The target was a phosphoesterase from Weissella, or possibly one domain of it.

Target sequence: MTVEYFEFYRGNMTTGFDYFYGKQTQQGAFILGTPKQMHLEPLDITDEKLIFDKQKPEPSLAKYNGLVRPMAFQWEPLTEHLLDEVRAWNLNYQGNVGSENEEWGLRLKQTESEHELRVWGLNDYPSNFEDVYQWLKTLTTGHL

The site comprised strands bearing Asn92, Gln94, Glu103, Trp120 and Leu122, and loops around Met13, His39 and Val97. The binder was a 63-residue helical miniprotein.

Starting binder: DEEEEELEEELRRLRRRFNRFLRRALSRNGVQSLRDPDSPDYKRYRSYRREFLRFRRRRRRRR

Here is the predicted structure of the unmutated complex.
């Protein structure tokens, strides 16, 4: 069973969101990371048109702090690790609404599954959350 | 400066409105309503995201 795509984000409305999106394509796999998503909604980032057209360089992609990487032969071990870390997560982590609110979300689709795994959190987290977040952040930093 | 204070006040008002909305939506319908495209809560949540985005853009441009 393989992961087709995943989407993970973390942040707040005041300062913006860190965003990670990965997908397996015919040209290979890639992961896009952005620490601040100022002009895109999550759905905009998952638009394959935006990702697929990176062969025609667009100035807007140069604004991303992260990296679009083809990862064709490493995709399976990487996404199996991610899945192992998140498969036991609850679907919701609903903490109390405060004066400041941090929200986060995961979407992950396996090729043979009919259902996308969807997790959403507000001010509450699974115990391994920070490890997963830092792993994704490290993965998307400093590589072309 | 007075422009920075005005932006801070605007942000505080926007956050208060959003926090009231969140509390009401989560209490009444749960978090899934914020993710369901057919839900009025989803539409309102998206509207707040755009409002905060406009604010963040204005803040960046003041440099």
């Amino acid at each position: 069973m393989t992961v087709e795509y995943f989407e993970f984000y973390r942040g707040n409305m005041t300062t913006g969101f860190d965003y990670f999106y990965g997908k397996q394509t015919q040209q290979g796999a890639f992961i896009l990371g952005t620490p601040k998503q100022m002009h895109l909604e999550p759905l905009d980032i998952t638009d394959e048109k935006l990702i697929f057209d990176k062969q025609k360089p667009e100035p807007s992609l140069a604004k991303y702090n992260g990296l679009v990487r083809p990862m064709a032969f490493q995709w399976e071990p990487l996404t199996e690790h991610l899945l192992d870390e998140v498969r036991a997560w609850n679907l919701n982590y609903q903490g109390n609404v405060g004066s400041e609110n941090e929200e986060w979300g995961l979407r992950l689709k396996q090729t043979e599954s009919e259902h996308e795994l969807r997790v959403w959190g507000l001010n509450d987290y699974p115990s391994n959350f920070e490890d997963v977040y830092q792993w994704l952040k490290t993965l998307t930093t400093g590589h072309l | 400066d007075e422009e920075e204070e005005e932006l801070e006040e605007e942000l505080r008002r926007l956050r208060r409105r959003f926090n009231r909305f969140l509390r009401r939506a989560l209490s009444r319908n749960g978090v899934q309503s914020l993710r369901d495209p057919d839900s009025p809560d989803y539409k309102r949540y998206r509207s707040y995201r755009r409002e905060f985005l406009r604010f963040r853009r204005r803040r960046r441009r003041r440099r």

Nothing was measured: all structures and effects on binding were predicted by a model. Each round mutated the reference, the best design so far, which changed only where stated.

## Round 1

L53N+R56Y altered the binder's third helix, where Leu53 lay against target His39, and Arg56 hydrogen-bonded to the Met13 backbone and lined residues 14–16. Compared with the reference, the mutant showed a loss of predicted affinity. Asn53 bonded to target Glu41 and Tyr56 to the Thr14 backbone, apparently poor compensation for arginine's broader hold.

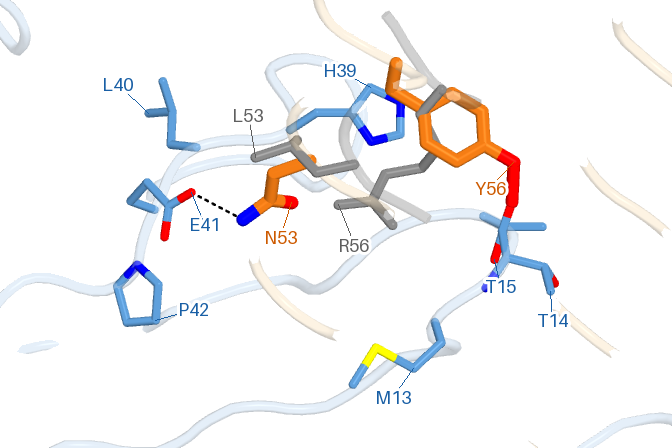
L53N+R56Y near target Met13, Thr14, His39 and Glu41, with old side chains gray, new ones orange and target residues blue. Each close-up shows one of several predicted models, with close polar atoms joined by dashes; a bond that most other predictions lack is treated as absent in the text.

## Round 2

L11F+R56I changed first-helix Leu11, which touched target Thr14, and again replaced Arg56. Modelled affinity stood below the reference's. Phe11 retained its contact, but Ile56 only grazed the loop, suggesting that a short apolar side chain could not replace arginine's reach and hydrogen bonding.

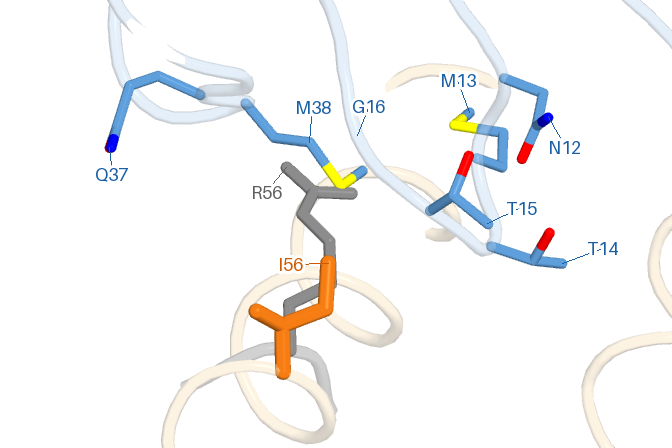
R56I beside target Met13, Thr14, Thr15 and Gly16.

## Round 3

R50K exchanged a third-helix residue with no lasting target contact. It brought no appreciable shift in predicted binding. Lys50 preserved the charge and likewise stayed out of the interface.

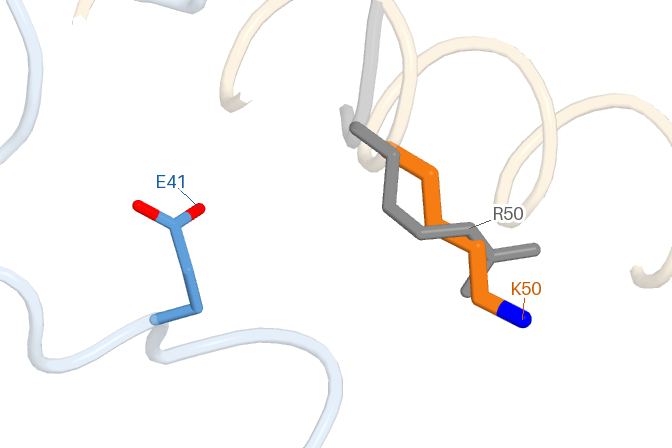
R50K near target Glu41.

## Round 4

N19Y replaced a first-helix asparagine that touched target Val97 and hydrogen-bonded to Asn101 and the backbone of Gly98 and Ser99. The mutant was expected to bind less strongly. Tyr19 rested on Val97 and Asn101 without those bonds, its ring probably too bulky for this polar niche.

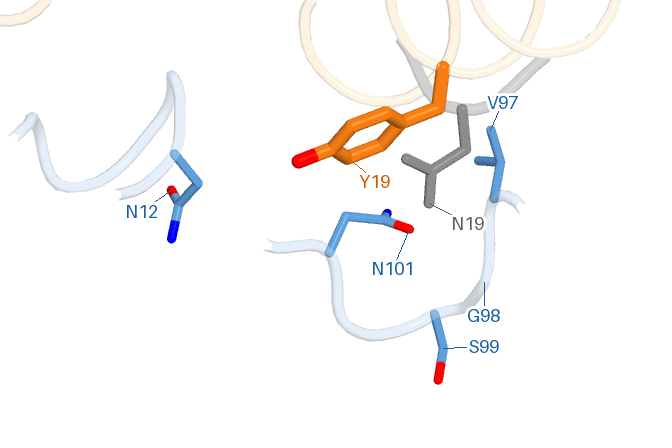
N19Y among target Val97, Gly98, Ser99 and Asn101.

## Round 5

R15L+Y42F removed the salt bridge from first-helix Arg15 to target Glu100 and altered third-helix Tyr42, which had no steady contact. Against the reference, computed affinity was essentially unchanged. Leu15 settled on target Thr14 and Phe42 remained unengaged, so the bridge appeared dispensable.

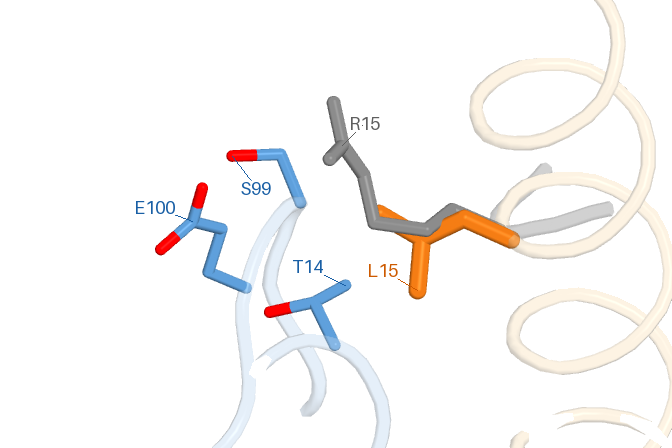
R15L near target Thr14 and Glu100.

## Round 6

N19S shortened the side chain bonded to target Gly98, Ser99 and Asn101. Predicted affinity stood about level with the reference's. Ser19 kept the bonds to Gly98 and Asn101, suggesting that a small polar group sufficed where tyrosine had not.

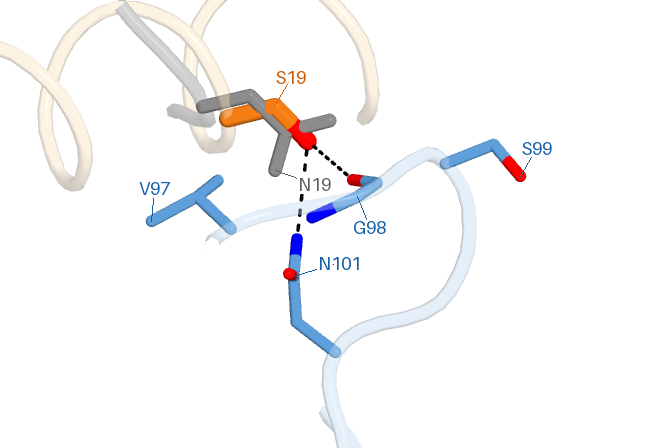
N19S beside target Gly98, Ser99 and Asn101.

## Round 7

F52V+L53I changed third-helix neighbours resting on target Met13 and His39, respectively. A steep decline in predicted binding followed. The complex could not be modelled with confidence, leaving new contacts unknown. Lost aromatic cover of Met13 may have contributed, as may two β-branched residues, which suit helices poorly.

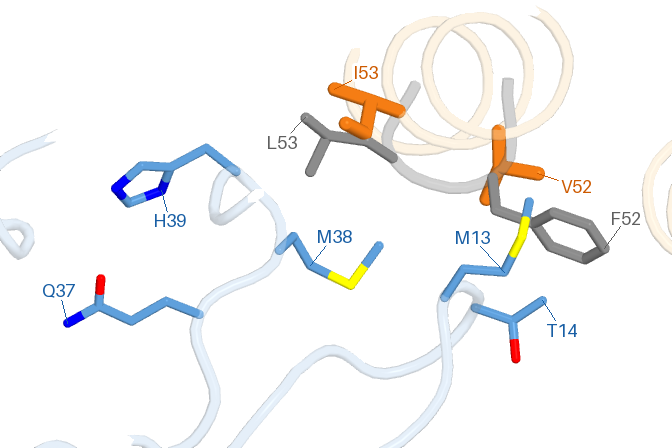
F52V+L53I near target Met13 and His39.

## Round 8

R23M+L26F altered first-helix residues touching target Val97 and Gln94, respectively. This binder was predicted to hold the target less tightly. Met23 stayed on Val97, while Phe26 touched Gln94, Val97, Trp120 and Leu122. The wider contact did not explain the loss, although binder Asn19 gave up its bond to target Ser99.

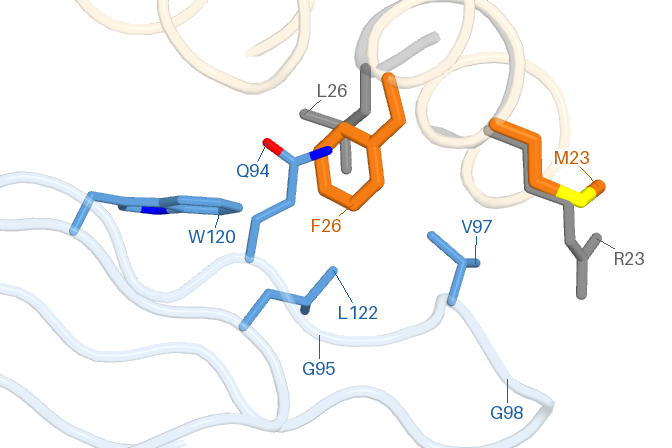
R23M+L26F near target Gln94, Val97, Trp120 and Leu122.

## Round 9

V31L+Y48F changed second-helix Val31, which lay on target Asn92 and Trp120, and third-helix Tyr48, which had no steady contact. The mutant showed a gain in predicted affinity and became the reference. Leu31 packed against target Gln94, Trp120, Gly121 and Leu122, and its backbone bonded to Gln94. Phe48 stayed clear of the target, so fuller coverage of this largely apolar patch was the likelier cause.

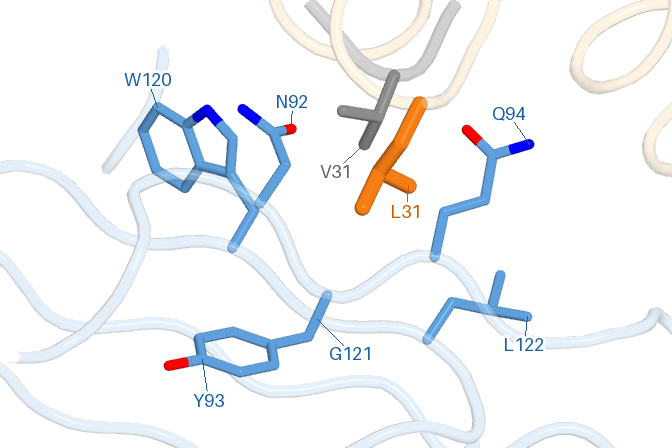
V31L against target Gln94, Trp120, Gly121 and Leu122.

## Round 10

Y45M+R50N replaced third-helix Tyr45, which touched target Met13 and hydrogen-bonded to Glu103, along with the unengaged Arg50. Computed affinity fell below the reference's. Met45 kept only the Met13 contact and Asn50 made none, pointing to the lost Glu103 interaction as a plausible cost.

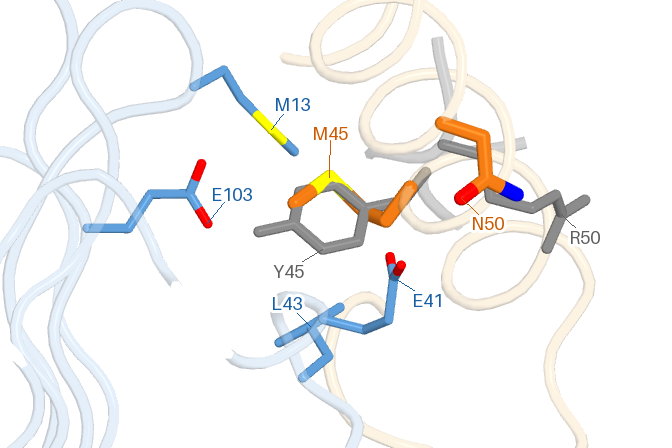
Y45M+R50N near target Met13, Glu41 and Glu103.

## Round 11

F18Y added a hydroxyl to a first-helix ring lying on target Met13. Predicted binding improved, and the mutation was carried forward. Tyr18 preserved that packing and hydrogen-bonded to target Glu103, apparently serving both the apolar methionine and the carboxylate beside it.

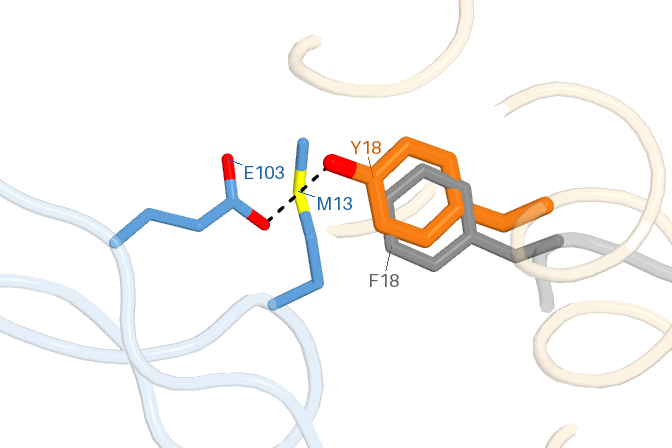
F18Y beside target Met13 and Glu103.

## Round 12

L31V restored valine where leucine covered target Gln94, Trp120, Gly121 and Leu122. The revertant was expected to bind more weakly. Val31 retreated to Asn92 and Trp120 and lost the backbone bond to Gln94. This single change supported leucine's greater size as a source of the round 9 gain.

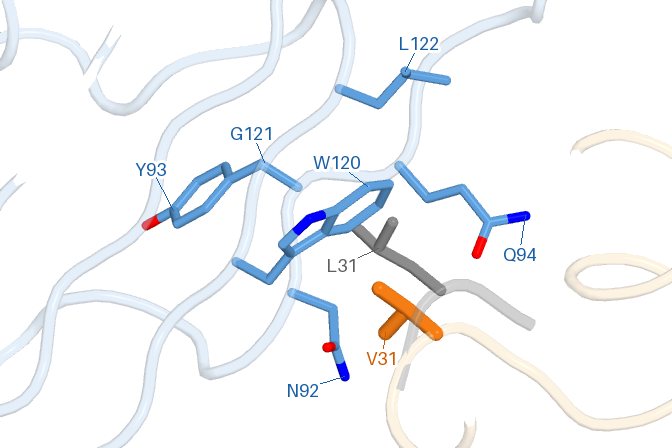
L31V near target Asn92, Gln94, Trp120 and Leu122.

## Round 13

R13E+R35H changed first-helix Arg13, which had no steady contact, and second-helix Arg35, which touched target Tyr9 and Trp120 and hydrogen-bonded to the former. Modelled affinity rose, and this design became the reference. His35 touched only Trp120 and Glu13 remained unengaged, so the contacts offered no clear explanation. Ring-to-ring packing or the binder's reduced positive charge might have helped.

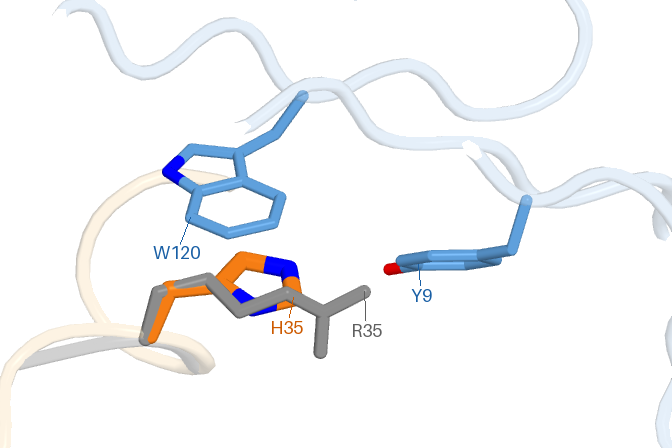
R35H beside target Tyr9 and Trp120.

## Round 14

Y45F+F52Q altered two third-helix rings on target Met13, of which Tyr45 also bonded to Glu103. Predicted affinity stood far below the reference's. Phe45 merely brushed target Tyr9 and Glu103, while Gln52 touched Met13 and bonded to its backbone. Losing the hydroxyl and the aromatic cover probably outweighed that bond, though neither mutation was tried alone.

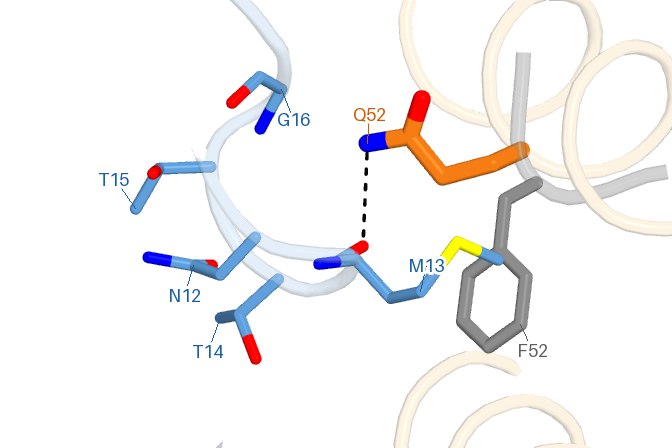
F52Q beside target Met13 and Thr14.

## Round 15

R15E+R60A reversed the charge paired with target Glu100 and truncated third-helix Arg60, which touched His39 and bonded to the Met38 backbone. Computed binding hardly shifted. Glu15 hydrogen-bonded to target Thr14, Ala60 scarcely reached His39, and binder Asn19 lost its bonds to the target backbone. Neither arginine appeared essential.

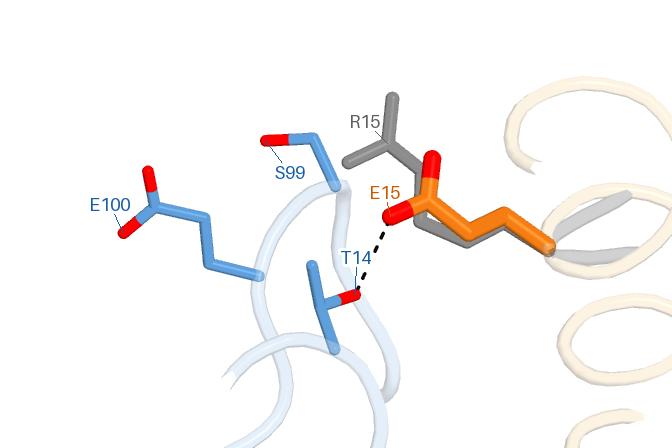
R15E near target Thr14 and Glu100.

## Round 16

H35I put an aliphatic side chain where histidine met target Trp120. The mutant was predicted to bind less strongly. Ile35 still touched Trp120, but hydrogen bonds to target Tyr19, His39 and Asn92 disappeared elsewhere. Histidine's flat ring may have suited the tryptophan better.

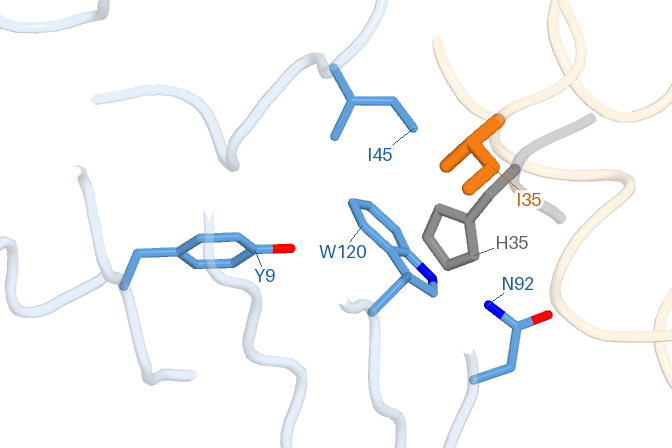
H35I near target Tyr9, Asn92 and Trp120.

## Round 17

L31I substituted an isomer for the leucine on target Gln94, Trp120, Gly121 and Leu122. Compared with the reference, modelled affinity was about the same. Ile31 kept those contacts and the backbone bond and added Asn92, suggesting that size mattered more than branching.

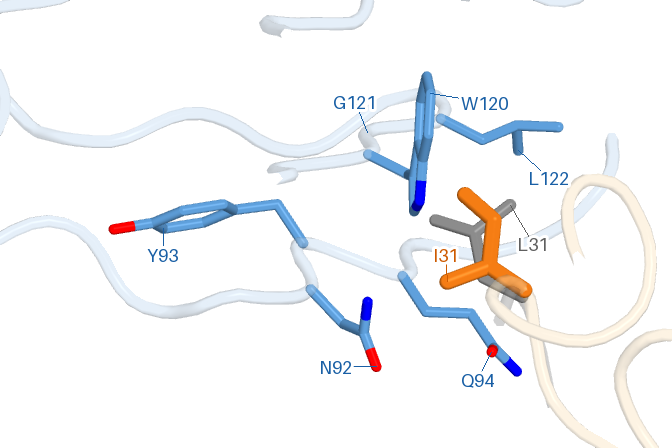
L31I against target Asn92, Gln94, Trp120 and Leu122.

## The resulting design

The best design came from round 13 and carried R13E+F18Y+V31L+R35H+Y48F. Its interface was modelled confidently, and it was predicted to bind far better than the starting binder.

Final binder: DEEEEELEEELRELRRRYNRFLRRALSRNGLQSLHDPDSPDYKRYRSFRREFLRFRRRRRRRR

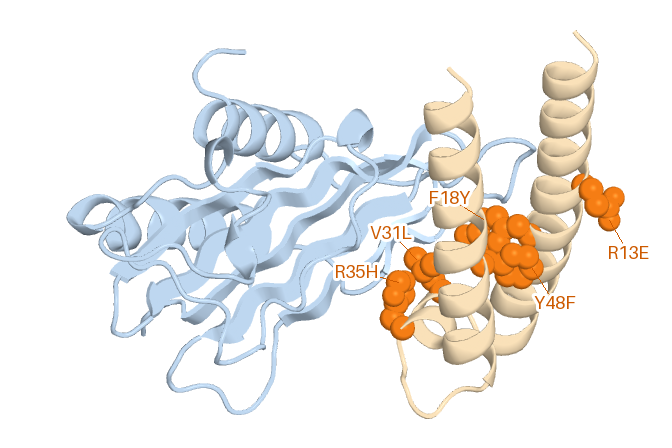
The final complex, with the target pale blue, the binder pale orange and side chains differing from the start as orange spheres.

## What the target wanted

Around target Met13 and Glu103, the predictions favored aromatic packing with hydroxyl donors: binder Tyr18, Tyr45 and Phe52. On the Trp120–Leu122 patch, they favored leucine or isoleucine over valine at binder position 31, and histidine over isoleucine at 35. Position 19 suited a small polar residue, asparagine or serine, able to bond to target Asn101. Arg56 seemed worth keeping along the Met13 loop, whereas binder positions 15 and 60 tolerated change.

The predictions argued against a bulky ring at binder position 19 and against replacing Tyr45, Phe52 or Arg56, although the evidence for those three came only from paired mutations. Additional contacts alone, as with Phe26, did not ensure stronger predicted binding.